Mutations in a minibinder against Carboxydocella HPr

A histidine that relays phosphate during bacterial sugar uptake marks the binding site on the phosphocarrier protein HPr, beside a largely helical surface. The target is HPr from Carboxydocella, and the binder has 92 residues. All structures and effects described here come from a prediction model, with no binding measured.

Target: MVQQTAAVKNPTGLHARPAALLIQAASRFKADIRLAKGEKEVDARSLMGILTLTARPGDILTVKASGEDAAQAVATITTLVQSPLDEM

Starting design: SFIDPEAVAEEIYKELSEVDKELAEEFYEVFMGDEGYENSREEGDPGGSIILEFEMEKGTLILTVGPDNRLKVTVRDKNGKEYVWDVVAEDQ

This is the structural model for those sequences.
Amino acid sequence: MVQQTAAVKNPTGLHARPAALLIQAASRFKADIRLAKGEKEVDARSLMGILTLTARPGDILTVKASGEDAAQAVATITTLVQSPLDEM
Amino acid sequence: SFIDPEAVAEEIYKELSEVDKELAEEFYEVFMGDEGYENSREEGDPGGSIILEFEMEKGTLILTVGPDNRLKVTVRDKNGKEYVWDVVAEDQ
């Protein structure tokens, strides 16, 4: 398992559209990808799961992955979490 | 600002249960579960809707995320009949 922390940089947090963009990116990988905030951990491909995190700007998420391309998945998802997704 | 997934799921579940209880139960498990979508695509121009599809035993769950953080939930049964809910995530 590979993991890395990331601070949410998106000005509005991980609302429906930023979450959907993360899911699209996650779909490119074979790894099982999880997003965690505190004690709550959700599938990175679950729109409702991501919304349940209630991730606001500045919140610290842990991106976790396991599988064949886990390192690439963690790097990509971490970079996106730290991006202004609303402007994409 | 944030959609309440449990509230949305409960409302849809109640409405679907009136017509197909087994479909409603499967919808709830998939919508609230930790299964990922099976297909994603963009519809229309750049910055258009993002469509997430989930195949189910009793039908198909389709989540459409448009500009401005609007969410539309579509459940299509095995007969091709569609049930649609517009979920608005405005200021909170």

Mutations are always in the binder. Each round modifies the working design, the best so far, and is compared with it.

Round 1 tries P5M/G36Y/S40A. P5, in the first helix, rests on target M48, while loop residues G36 and S40 graze target D43/R45 and Q24/S27, respectively. The variant is predicted to bind worse. M5 adds target L51 and Y36 packs more closely, but the salt bridge from binder D34 to target R34 disappears, which may outweigh those gains.

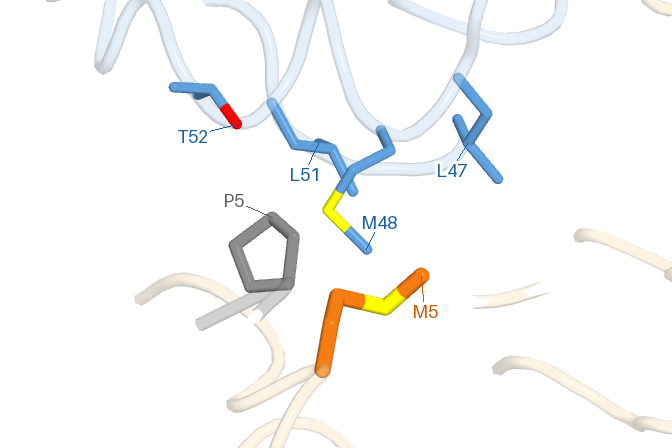
P5M near target M48 and L51, with the old side chain gray, the new one orange and target residues blue. Each close-up shows one of several predicted models, with close polar atoms joined by dashes; only those that persist from model to model count as bonds in the text.

Round 2 makes S40P/L63Y, replacing that same serine and a third-strand leucine lying against target L47. By the model, this design is more likely to bind, and it becomes the working design. P40 packs on target Q24 and S27, and Y63 spans target L47 and M48. Proline may steady the loop while the aromatic ring covers more nonpolar surface.

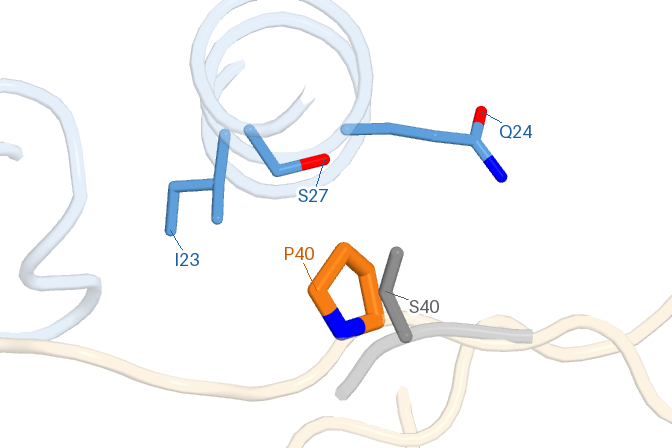
S40P beside target I23, Q24 and S27.

In round 3, P5Y/P40Y exchanges the prolines touching target M48 and Q24/S27. The pair is predicted to destabilize the complex. Both tyrosines keep those partners and Y5 adds target L51, but binder F2 and I3 lose packing, suggesting that the extra bulk displaces the N-terminus.

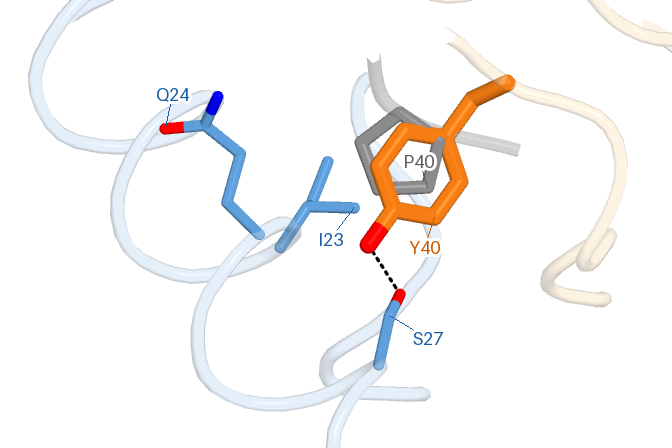
P40Y with target I23, Q24 and S27.

Round 4, D34E/I50V, alters the loop aspartate paired with target R34 and a second-strand isoleucine on target R17, A20 and L21. Predicted binding is worse. E34 finds no stable partner, and V50 trades target R17 for Q24. Even conservative substitutions seem to upset the reach of these side chains.

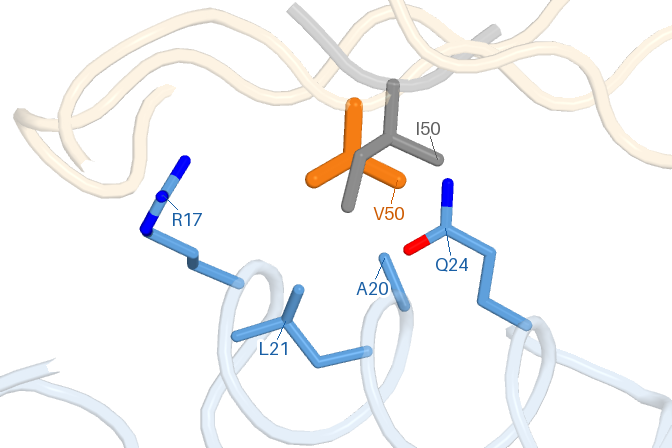
I50V facing target R17, A20, L21 and Q24.

S1Q/Y63L follows in round 5. S1 makes a backbone hydrogen bond to target H15, and Y63 covers target L47 and M48. The result is far less likely to bind, according to the model. Q1 retains the bond, but L63 misses target M48 and binder N69 loses its hydrogen bond to the histidine. Removing the ring plausibly loosens the wider interface.

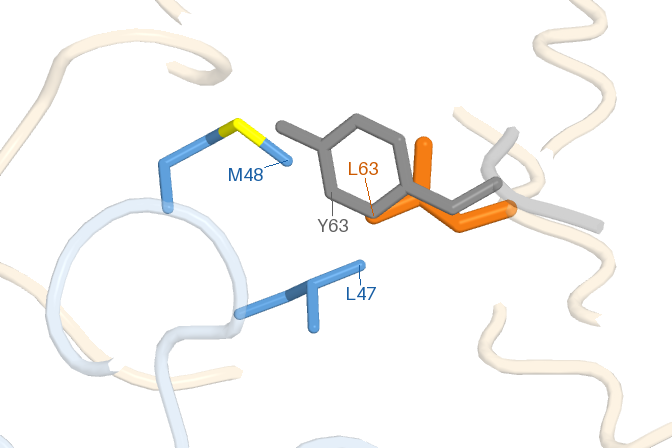
Y63L next to target L47 and M48.

Round 6 combines S1Q/G48D/S49R. Besides the serine at target H15, it changes two second-strand residues: G48, whose backbone bonds to target R17, and S49, which brushes it. The model predicts worse binding. D48 only skims the arginine, and Q1 and R49 have no lasting contact. An opposite charge apparently cannot substitute for the close approach that glycine allows.

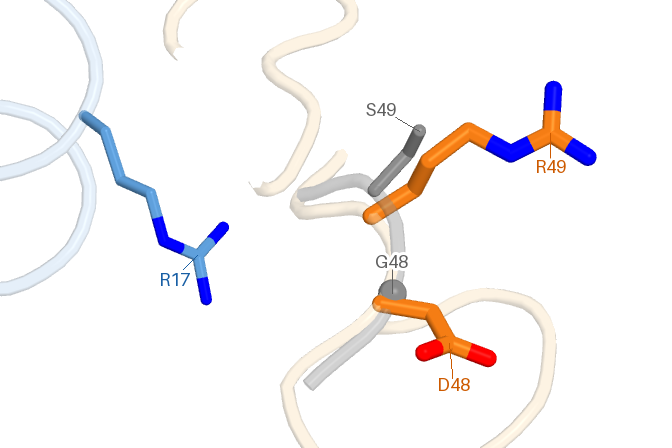
G48D and S49R near target R17.

Round 7 tests I3W/E42L, at an N-terminal residue on target L51 and a first-strand residue just reaching target Q24. These mutations are predicted to destabilize the complex. W3 adds target M48 and L42 packs on Q24, while binder N69 stops packing on target R17. The contacts offer no clear explanation.

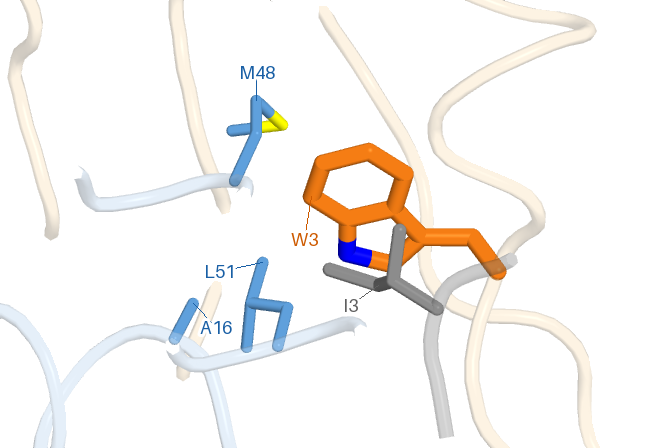
I3W among target A16, M48 and L51.

G36W/I50W, in round 8, replaces a glycine whose backbone bonds to target D43 and the isoleucine on target R17, A20 and L21. The design is predicted to bind worse. W36 packs on target D43 and R45 without that bond, and W50 shifts from R17 to Q24. As with valine, position 50 leaves the arginine and binder V65 loses its backbone bond to it, so shape may matter more than size.

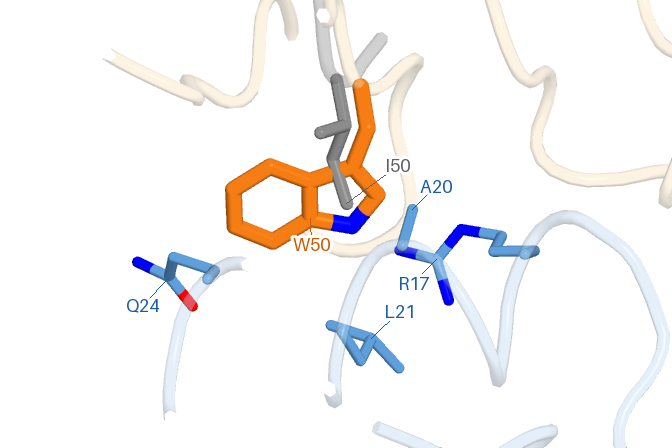
I50W against target R17, A20, L21 and Q24.

Round 9 pairs F2Y/Y63L. F2, in the N-terminal loop, lies on target H15 and T54 through R56, and Y63 on target L47 and M48. By the model, binding becomes less likely. Y2 makes only glancing contacts, and L63 again misses M48. This second setback with leucine supports a role for Y63, although neither round isolates it.

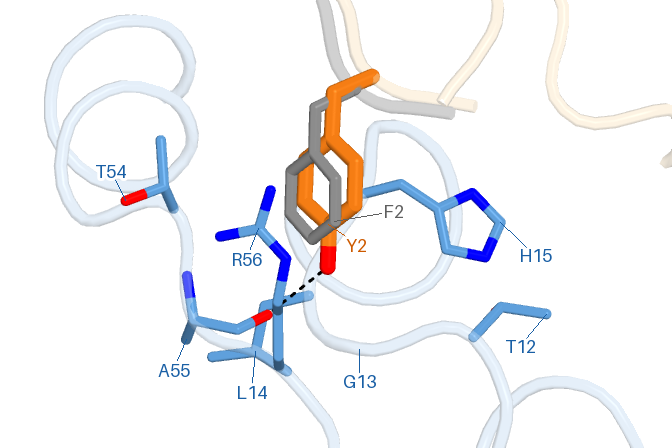
F2Y near target H15, T54, A55 and R56.

Round 10 introduces F31H/V65L. F31, in the second helix, touches target M48, while V65, in the third strand, packs on target A16, R17 and A20 and makes a backbone bond to R17. A less stable complex is predicted. H31 keeps its partner, but L65 trades R17 for target L47, and binder N69 also releases R17. Leucine may be too long for this spot.

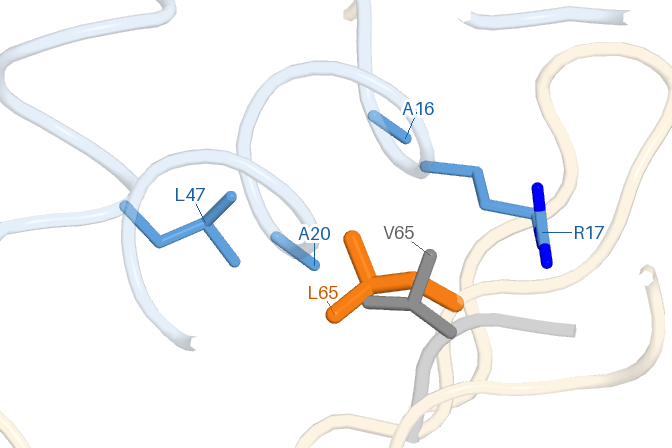
V65L with target A16, R17, A20 and L47.

In round 11, P5A/L71Y changes the proline on target M48 and a fourth-strand leucine lightly touching target A16, L47 and M48. The variant is predicted to bind worse. Y71 packs on M48, but A5 loses steady contact and binder I3 leaves target L51. Alanine may be too small to hold this edge.

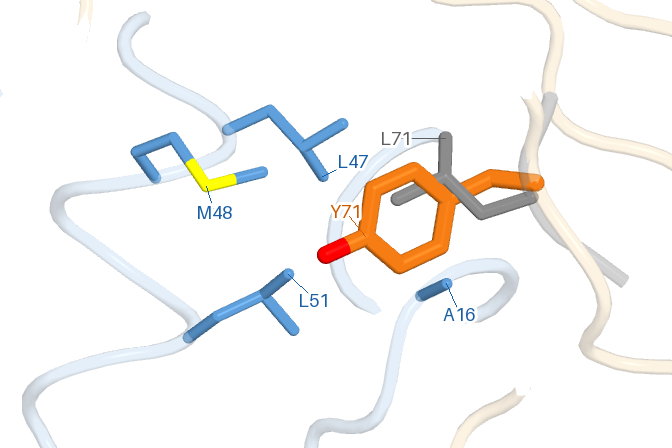
L71Y beside target A16, L47, M48 and L51.

Round 12 makes E42A/S49D/L52P. E42 and S49 graze target Q24 and R17, respectively, and second-strand L52 packs on target I23 and L47. The model rates this design less likely to bind. A42 gains packing and a backbone bond at Q24 and D49 remains peripheral, but P52 only brushes target A20 and I23. Proline, lacking an amide hydrogen, probably distorts the strand.

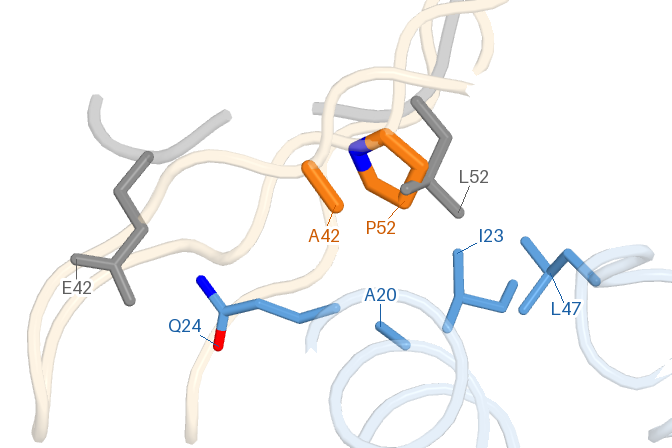
L52P and E42A near target A20, I23, Q24 and L47.

Round 13, S1Y/G36K/E42Q, replaces the residues making backbone bonds to target H15 and D43, plus the glutamate near target Q24. Binding is predicted to worsen. Y1 packs on H15 without the bond, K36 has no persistent partner, and Q42 remains marginal. The lost hydrogen bonds may be responsible.

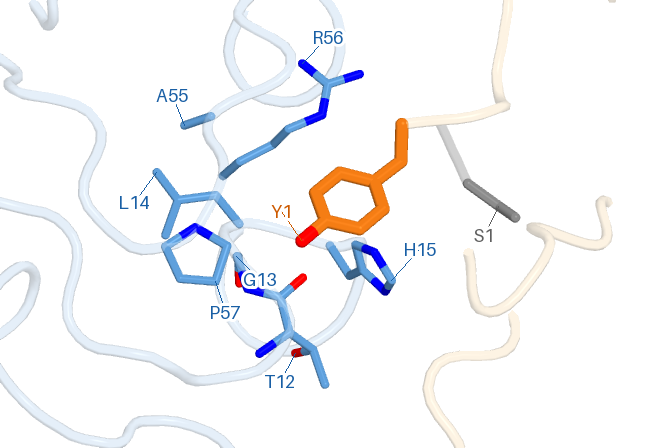
S1Y near target H15, with the old binder superimposed on the new pose.

Round 14 tries F31A/L52I/N69D. F31 touches target M48, and L52 target I23 and L47. N69, in the fourth strand, hydrogen bonds to target H15 and the backbone of A16 and R17. The set is predicted to stabilize the complex and is carried forward. D69 keeps those bonds and packs on H15 and A16, I52 covers target A20 and I23, and binder M32 takes up M48 as A31 recedes. A carboxylate should suit the backbone amides at the start of a target helix, though its share of the gain is unknown.

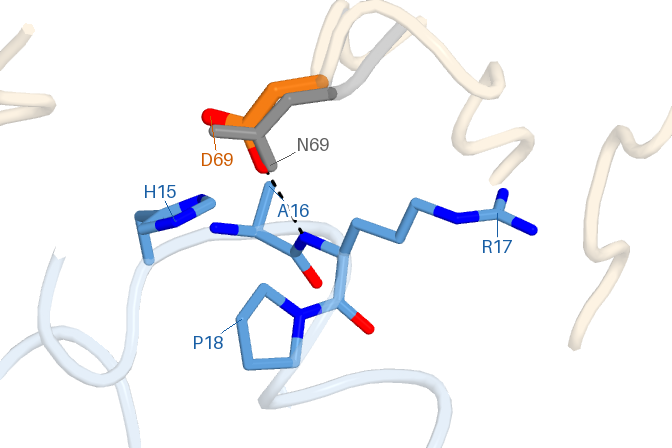
N69D at target H15, A16, R17 and P18.

Round 15 brings G44T/G66A. G44, in the first strand, has no regular partner, while third-strand G66 makes a backbone bond to target R17. The design is predicted to bind better and becomes the working design. T44 hydrogen bonds to target Q24, and although A66 only grazes R17, binder V65 regains its backbone bond there. The added polar contact may help, as may reduced strand flexibility.

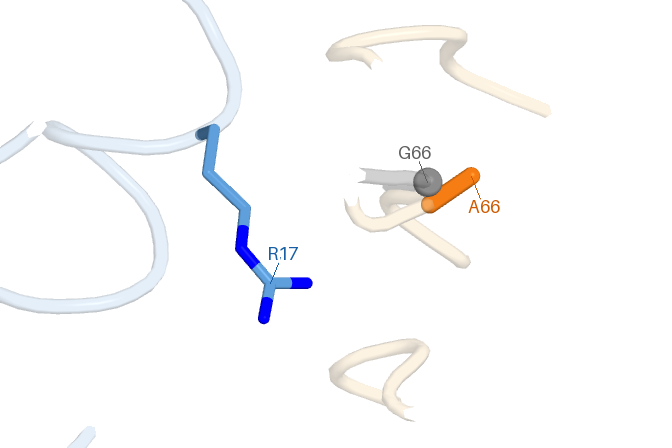
G66A beside target R17.

Round 16 tests F2Y/E42A. F2 now has no steady contact, whereas E42 packs on and hydrogen bonds to target Q24. Predicted binding is essentially unchanged, and the working design stays. Y2 brushes target T54, and A42 keeps the packing without the bond, which may be dispensable with T44 nearby.

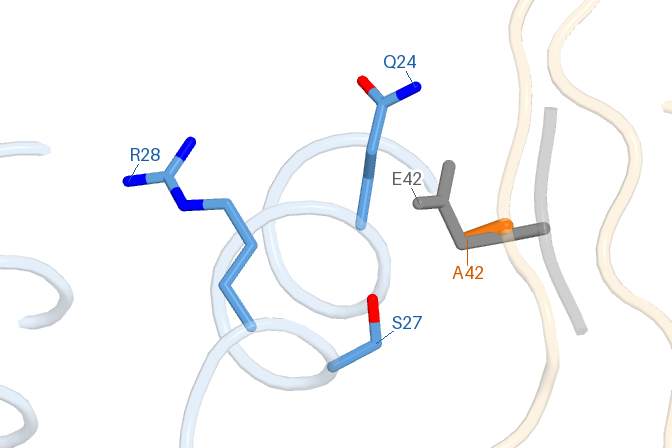
E42A near target Q24, S27 and R28.

The best design is that of round 15, carrying F31A/S40P/G44T/L52I/L63Y/G66A/N69D. It is predicted to bind far better than the starting design, with a confidently modelled interface.

Final design: SFIDPEAVAEEIYKELSEVDKELAEEFYEVAMGDEGYENPREETDPGGSIIIEFEMEKGTLIYTVAPDDRLKVTVRDKNGKEYVWDVVAEDQ

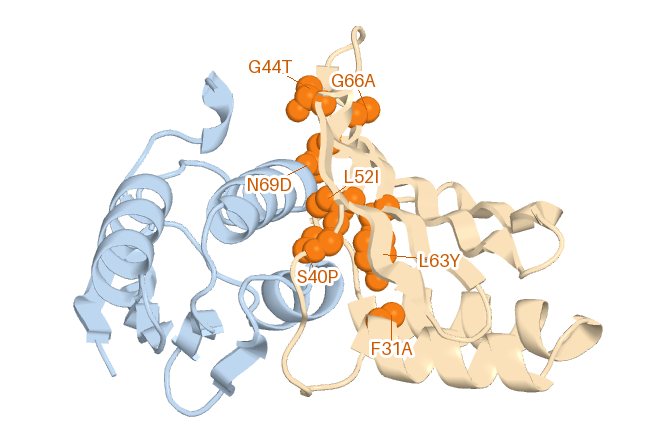
The final complex, with the target pale blue, the binder pale orange and side chains differing from the start as orange spheres.

Because mutations were always combined, preferences at single positions remain inferences. The predictions favor a closely fitted nonpolar center: beta-branched binder residues I50, I52 and V65 over the target helix from A16 to Q24, an aromatic Y63 across target L47 and M48, and P5 and M32 also on target M48. Around it they favor short polar side chains, with binder D69 at target H15 and the adjoining backbone, T44 at target Q24, and D34 at target R34. Binder G48 leaves room for a backbone bond to target R17, and proline suits loop position 40.

The predictions disfavor resizing binder residues 5 or 50, lengthening 34 or 65, returning 63 to leucine, and placing proline in the strand at 52. Large aromatics added at the rim often gain contacts, yet the designs carrying them are not predicted to bind better.